One tyrosine, on a strand of the target, is touched by both chains of the starting antibody. The target is a TusA family sulfurtransferase from an unclassified Psychrobacter, and the binder is an Fv. Every structure and outcome here is a model's prediction, not a laboratory measurement.

Target: MSLSAHTAPTDAQPWLAKLPTEITETLTAPIETFIDGRNLACPMPLLKTKVGLRTVNMGNMLYLLATDPNSQTDIQAFCRQSNLPLYQYTTPNDTTEGFVYHFFILKSQ

Starting design: VH: EVQLVESGGGLVQPGGSLRLSCAASGFTISEVAMHWVRQAPGKGLEWVAYIKPSDGTTYYADSVKGRFTISADTSKNTAYLQMNSLRAEDTAVYYCARGSGPWITNVRALFYWGQGTLVTVSS VL: DIQMTQSPSSLSASVGDRVTITCRASQSINHWLAWYQQKPGKAPKLLIYSIYARQSGVPSRFSGSRSGTDFTLTISSLQPEDFATYYCQQSYSYPSTFGQGTKVEIK

In silico complex, binder last:
């Protein structure tokens, strides 16, 4: 078993279980912070991400969910400008039209 | 399953040319960066060239600039290294390598490697 | 060009030993540092990227760390399959460059 799943916050576990094994196997670092940003309009998922990263230890990860498609642009731009590795995957939203966007951010600086 | 298979190596005289091929499977090369890395017998690794097929960006090591050309044919899912004006110091095993996958960005590393093809430049 | 200087060039160790390998960059390279393992006659294999992140399938005994422009690969408890040559690589700027390699041998 790859491995970030058992080193993640309890409330992140159901969301990790929705991801293909191929993706979860790449998430080898501990997930220290989980942010459920579903149903928040941009820029709120990004703002919570910036705050949440302050508590993530170097080499570990933050996990964000969002449903606003514009959060993809926000998170991608932030990670590019900050030189942070970004992992992305998209799943259908079980409860509404649209998608759930999954972001994992490695605190590498 | 990601696979990279190099071909086209062999024995060539100084001043000669060879074209190396890197056939990729299990991913689409237009979605990633492709690299060539070489290793002279008994020596360490030397990065040689980079291409990002999506926008055509290329980079080269100073030791090969002007003599080698990296390219990609996305319809064949294959990267190439055209090597001209070969010198004895170009003797090496040449590896092709792939960057990060499409769902990981802001990462620069060589995630998958072929098994290499030997180029020998000798009189 | 950015030089990457590895130390030591070789070391001998026993199964179960803690092994550390250091790579020093000639200038700041941000987080653009990777480690590779290579066994004789084989292609290199990615171990760690972005200083800290293990590639899929790499055992947790491998870890990376940083102090300024010094980067360290640690093997917490050496296993028989870990006897190999290890390389660091910077990709902050092109041309990308590798360290000279560190050969880890059985004692």

Binder residues are marked VH or VL and numbered sequentially along each chain; unmarked residues belong to the target. Initially, CDR-H3 runs along the Leu86–Gln88 strand, which holds that tyrosine, Tyr87. CDR-L1 meets the loop around Asn83, and CDR-L2 reaches Thr28, Met58 and Ser108. Each variant is built on the running best, and its changes carry forward only if it ranks higher.

## Variant 1: VH 105 and VL 53

With VH Thr105 to Gln in CDR-H3 and VL Ala53 to Val in CDR-L2, the binder is predicted to rank above the starting design. The glutamine keeps the threonine's backbone hydrogen bond to Leu86, while its longer side chain packs on Leu86 and hydrogen-bonds to Gln88. The valine rests against Leu106, which alanine only grazed. VL Arg54 loses a hydrogen bond to the Thr28 backbone. Either change could supply the gain, and both carry forward.

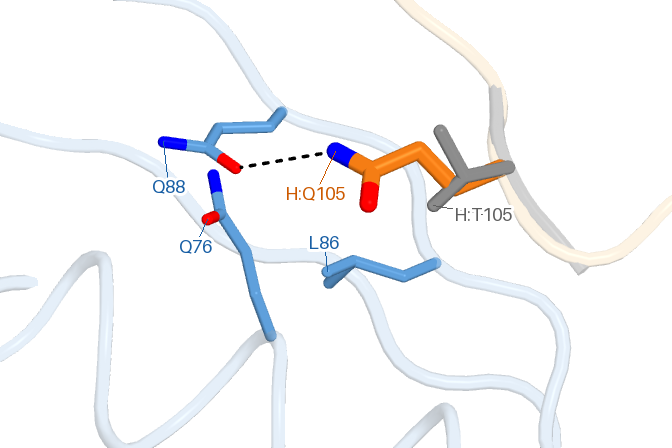
VH Thr105 to Gln beside Gln76, Leu86 and Gln88, with the old side chain gray, the new one orange and target residues blue. These views use one predicted model apiece and draw its polar contacts as dashes; the text follows the consensus of the predictions, so the two can differ.

## Variant 2: VH 104 and 105

The predicted effect on affinity of VH Ile104 to Val with VH Gln105 to Tyr, both in CDR-H3, is strongly detrimental. Valine packs on Tyr87 as isoleucine did. The tyrosine keeps the backbone bond and lies against Gln76, Leu86 and Gln88, but the hydrogen bond to Gln88 disappears. Other contacts shift, and VL Ser56 releases Glu25. Extra packing may be a poor trade for the polar contact, though the shorter valine could share the blame.

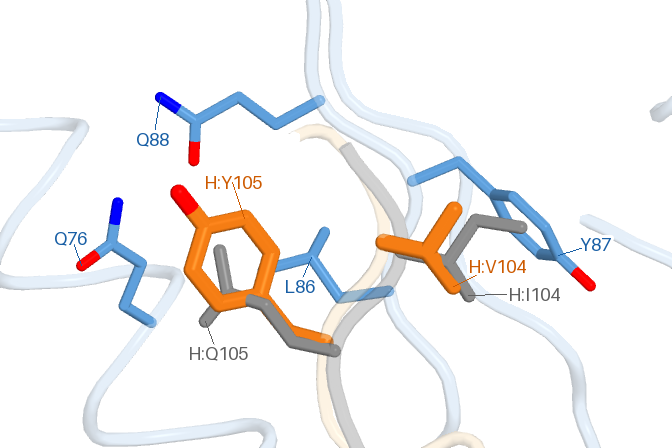
VH Ile104 to Val and VH Gln105 to Tyr, with Gln76, Leu86, Tyr87 and Gln88.

## Variant 3: VL 50 and 52

As a variant of the running best, VL Ser50 to Ile with VL Tyr52 to Leu, both in CDR-L2, is predicted to be a much weaker binder. Isoleucine packs on Pro85, which serine hardly reached, while VL His31 leaves Pro85 for Gln109. Leucine only brushes Gly59, where the tyrosine covered Met58 and Gly59. Losing the broad ring is a plausible cost, as is displacing the histidine.

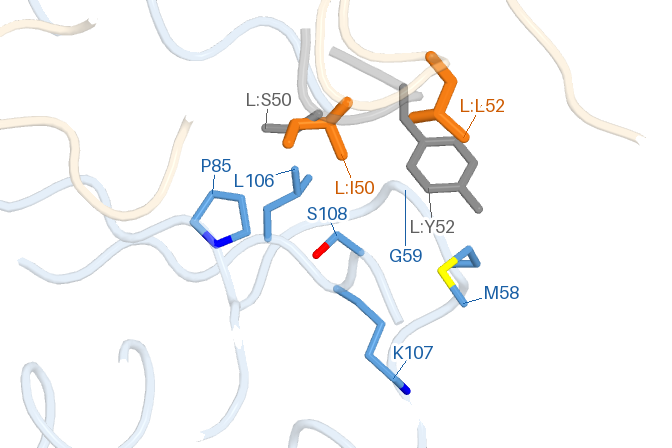
VL Ser50 to Ile and VL Tyr52 to Leu, with Met58, Gly59, Pro85, Leu106 and Ser108.

## Variant 4: VL 53

The VL Val53 to Phe variant looks, in prediction, like a far worse binder than the running best. The ring keeps valine's contact with Leu106 and spreads onto Ala29, Gly59 and Ser108. These added contacts do not explain the drop, but the space may suit only a compact side chain.

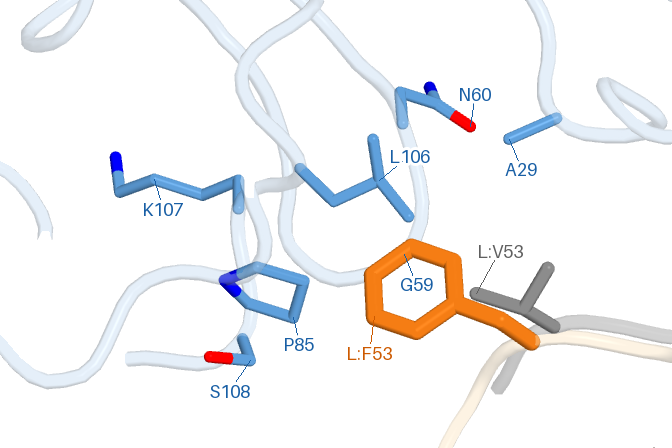
VL Val53 to Phe among Ala29, Gly59, Leu106 and Ser108.

## Variant 5: VH 105

VH Gln105 to Leu is expected to weaken binding. Leucine keeps the backbone bond and packing at Leu86 and adds Gln76, but it cannot hydrogen-bond to Gln88. With similar bulk and no accompanying change, this is the clearest suggestion that the glutamine's amide matters.

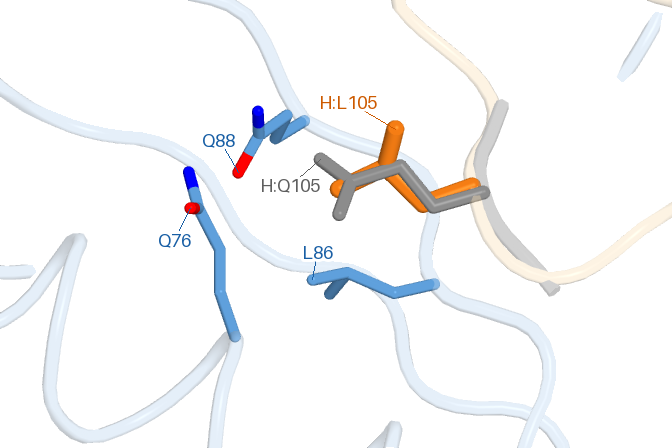
VH Gln105 to Leu beside Gln76, Leu86 and Gln88.

## Variant 6: VH 106 and VL 53

With VH Asn106 to Pro in CDR-H3 and VL Val53 to Thr, the binder is predicted to rank far below the running best. No reliable binding arrangement emerges, so the new contacts are unknown. Proline cannot replace the asparagine's hydrogen bond to the Leu84 backbone, and threonine puts a hydroxyl where valine met the nonpolar Leu106. Either could be costly.

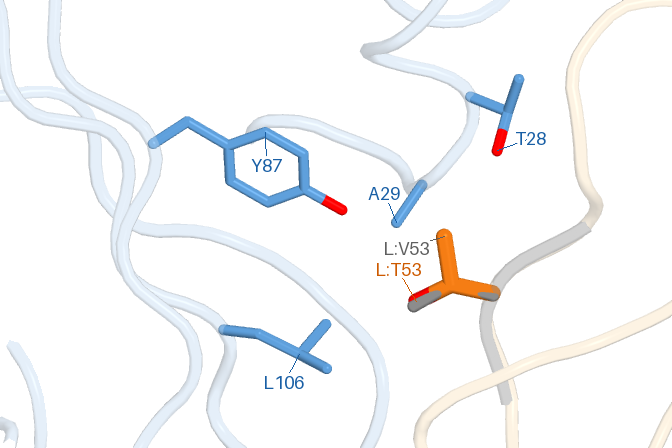
VL Val53 to Thr, laid onto the earlier design's pose, with Thr28, Ala29, Tyr87 and Leu106.

## Variant 7: VH 103, VH 105 and VL 92

For VH Trp103 to Tyr and VH Gln105 to Val in CDR-H3, plus VL Tyr92 to Arg in CDR-L3, the computed effect on affinity is severely detrimental. The antibody docks differently. The tryptophan packed on Ile23 and Thr26 and paired its backbone with Gln88; the tyrosine instead meets Gln76, Cys79 and Arg80 and pairs with Leu86. The valine keeps a backbone bond to Leu86 and packs on Tyr87. The arginine, at a position previously without steady contact, forms a salt bridge with Glu22. These contacts apparently cannot replace the original fit.

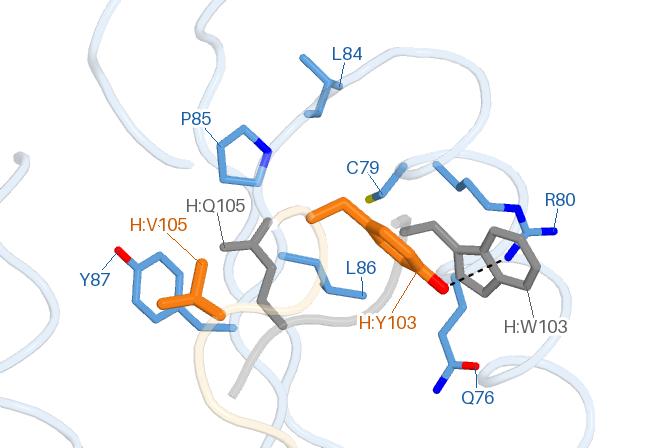
VH Trp103 to Tyr and VH Gln105 to Val, with the old binder laid onto the new pose, near Gln76, Cys79, Arg80, Leu86 and Tyr87.

## Variant 8: VH 103 and 105

As a variant of the running best, VH Trp103 to Tyr with VH Gln105 to Val is modelled as a far weaker binder. Its placement on the target is too uncertain to read contacts from. The pair therefore does harm without the VL arginine, perhaps by removing both the large indole at Ile23 and the amide at Gln88.

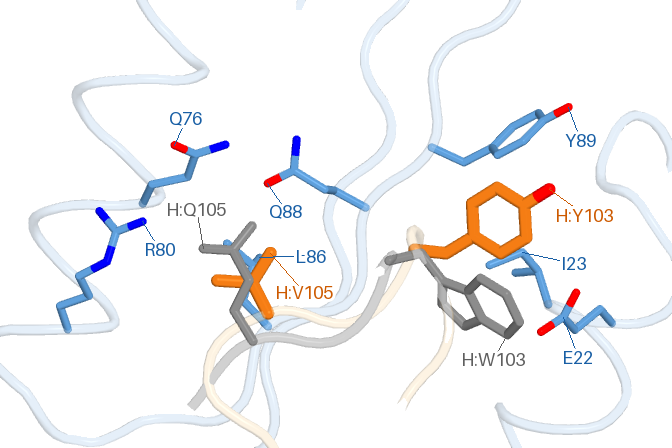
VH Trp103 to Tyr and VH Gln105 to Val, with Ile23, Gln76, Leu86 and Gln88.

## Variant 9: VH 104, VL 32 and VL 52

The variant combining VH Ile104 to Thr, VL Trp32 to Val in CDR-L1 and VL Tyr52 to Ser looks like a much worse binder in prediction. The model finds no convincing pose. All three side chains shrink, at positions that packed on Tyr87, skimmed Asn83 and covered Met58 and Gly59, respectively. Lost nonpolar surface is a likely cause, but no single change can be blamed.

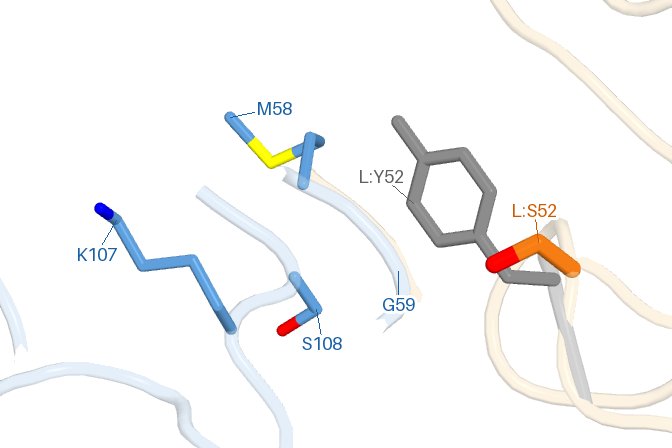
VL Tyr52 to Ser, laid onto the earlier design's pose, with Met58, Gly59, Lys107 and Ser108.

## Variant 10: VH 105

VH Gln105 to Pro is predicted to weaken binding sharply, and leaves no dependable pose. Proline has no backbone NH to donate and restricts the loop's shape. It probably disrupts the pairing with Leu86 as well as removing the bond to Gln88, which would explain why it fares worse than leucine.

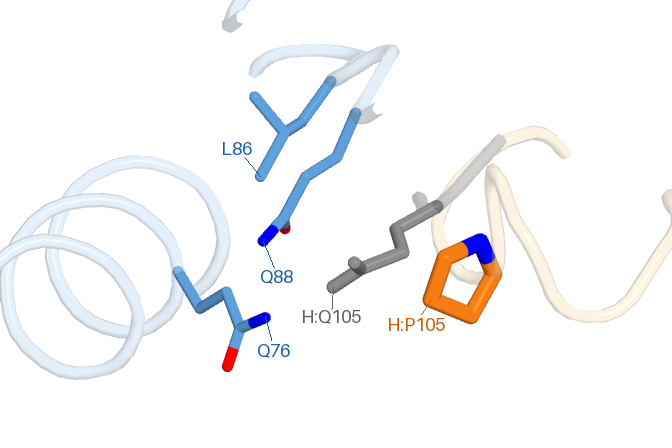
VH Gln105 to Pro, laid onto the earlier design's pose, beside Gln76, Leu86 and Gln88.

## Variant 11: VL 31

With VL His31 to Thr in CDR-L1, the binder is expected to rank alongside the running best. Histidine hydrogen-bonded to the Asn83 backbone and packed on Asn83, Pro85 and Ser108. Threonine packs on Ser108 and Gln109, while VL Trp32 closes in on Asn83, possibly compensating. The histidine stays.

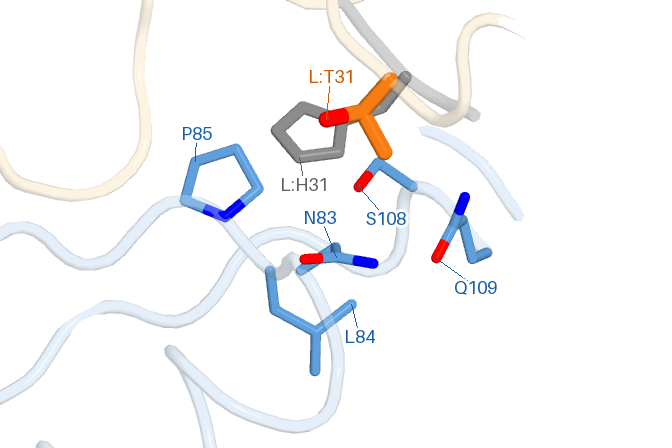
VL His31 to Thr, with Asn83, Pro85, Ser108 and Gln109.

## Variant 12: VL 30

The predicted effect on affinity of VL Asn30 to Lys, in CDR-L1, is beneficial. Asparagine lay just within reach of Asn83 and Gln109, whereas lysine packs on Asn83. No salt bridge appears, so its long, flexible chain may be what helps. The lysine carries forward.

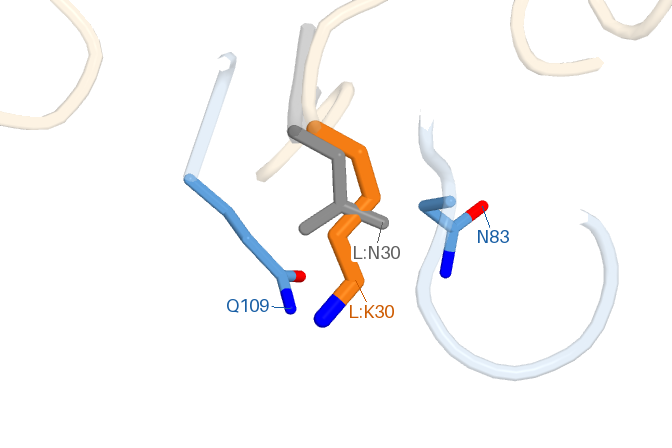
VL Asn30 to Lys beside Asn83 and Gln109.

## Variant 13: VH 104 and VL 56

As a variant of the running best, VH Ile104 to Glu with VL Ser56 to Arg in CDR-L2 is computed to be a much weaker binder. Glutamate still packs on Tyr87 but brings charge to a nonpolar contact. Arginine trades serine's hydrogen bond to the Glu25 backbone for packing and a salt bridge with that residue. Partly burying the carboxylate may cost more than the bridge returns, though neither change is tested alone.

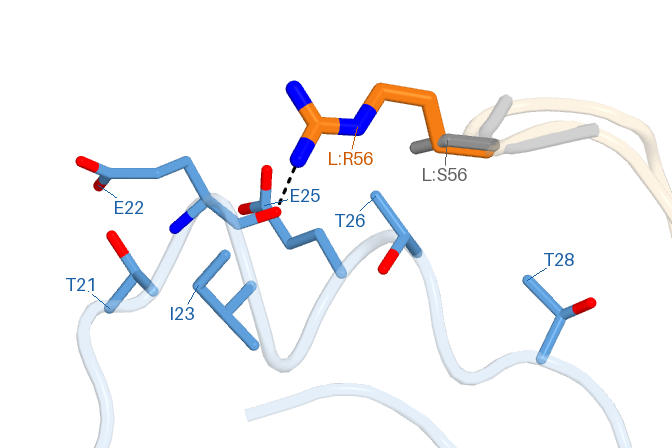
VL Ser56 to Arg, with Glu22, Glu25, Thr26 and Thr28.

## Variant 14: VH 103 and VL 53

The variant with VH Trp103 to Lys and VL Val53 to Pro looks like a far worse binder in the model. Lysine keeps the backbone bond to Gln88 and the contact with Ile23, and reaches Tyr89, but loses the tryptophan's packing on Thr26 and Tyr87. Proline still touches Leu106. A thin, charged chain probably replaces the indole poorly, and proline may also distort CDR-L2.

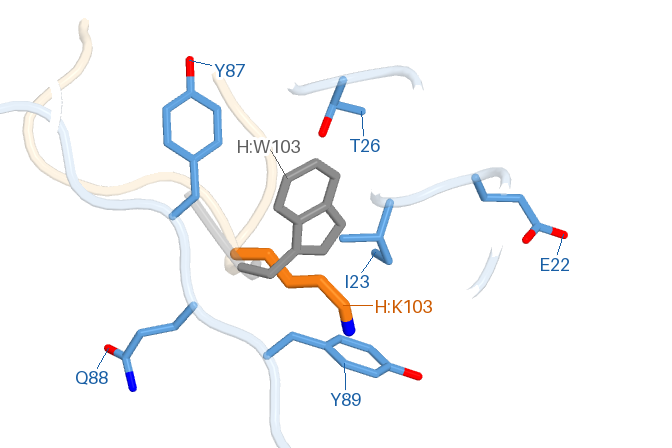
VH Trp103 to Lys among Ile23, Thr26, Tyr87, Gln88 and Tyr89.

## Variant 15: VL 30 and 51

VL Lys30 to Gln with VL Ile51 to His in CDR-L2 is expected to weaken binding greatly. Glutamine hydrogen-bonds to Asn83 where lysine packed, and the new histidine loses isoleucine's faint contact with Ser108. VL His31 also gives up its bond to Asn83 and its packing on Pro85 and Ser108. Since variant 11 tolerates losing much of that, the contacts only partly explain this result.

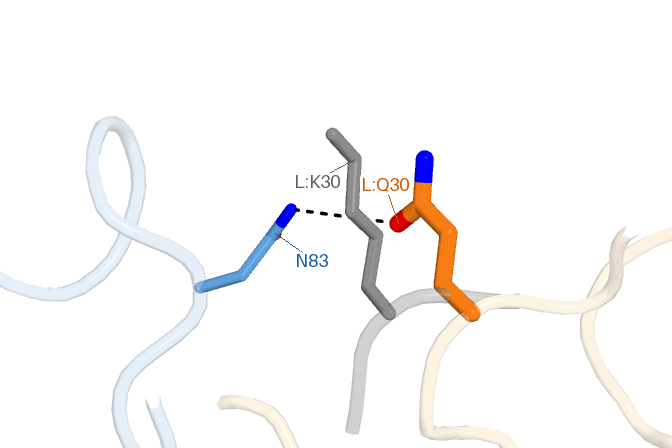
VL Lys30 to Gln beside Asn83.

## Variant 16: VH 32, 100 and 101

With VH Val32 to Tyr in CDR-H1, and VH Ser100 to Pro and VH Gly101 to Ala in CDR-H3, the binder is predicted to rank above the running best. None of these positions steadily touches the target before or after, but VH Trp103 gains a hydrogen bond to Thr26. Proline and alanine restrict the backbone and may hold CDR-H3 in a useful shape, although the three contributions cannot be separated. All carry forward.

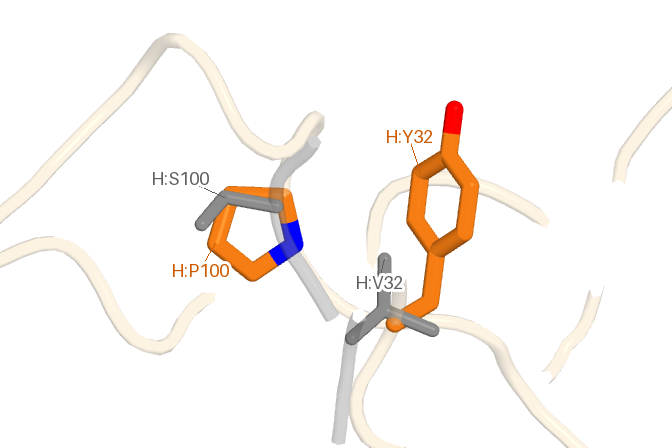
VH Val32 to Tyr and VH Ser100 to Pro, with no target residue close enough to be drawn.

## The resulting design

Variant 16 is the best overall, with a confidently modelled interface and predicted binding far better than the start. It carries VH Tyr32, Pro100, Ala101 and Gln105, and VL Lys30 and Val53.

Final design: VH: EVQLVESGGGLVQPGGSLRLSCAASGFTISEYAMHWVRQAPGKGLEWVAYIKPSDGTTYYADSVKGRFTISADTSKNTAYLQMNSLRAEDTAVYYCARGPAPWIQNVRALFYWGQGTLVTVSS VL: DIQMTQSPSSLSASVGDRVTITCRASQSIKHWLAWYQQKPGKAPKLLIYSIYVRQSGVPSRFSGSRSGTDFTLTISSLQPEDFATYYCQQSYSYPSTFGQGTKVEIK

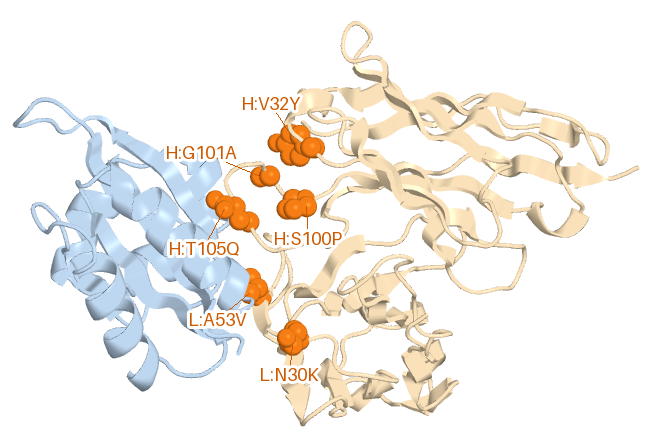
The whole final complex, target pale blue and binder pale orange, with side chains that differ from the start as orange spheres.

## What the target wants

The predictions favor a CDR-H3 that pairs its backbone with Leu86 and Gln88. VH 105 does best as glutamine, whose side chain also bonds to Gln88. Around it, they favor VH Trp103 against Glu22, Ile23 and Thr26, nonpolar VH Ile104 on Tyr87, and VH Asn106 bonded to the Leu84 backbone, though these three are only ever changed in combination with other positions. VH Val107 on Pro85 and VL Tyr49, bonded to Tyr87, are untested.

In VL, the predictions favor a compact hydrophobic residue at 53 against Leu106, lysine at 30 against Asn83 and, less certainly, an aromatic ring at 52 over Met58 and Gly59. VL 31 accepts histidine or threonine.

They disfavor proline at VH 105, a bulky ring at VL 53 and, tentatively, charge at VH 103 or 104. Added contacts, even salt bridges, do not reliably improve predicted binding, while changes just behind the contacting part of CDR-H3 can.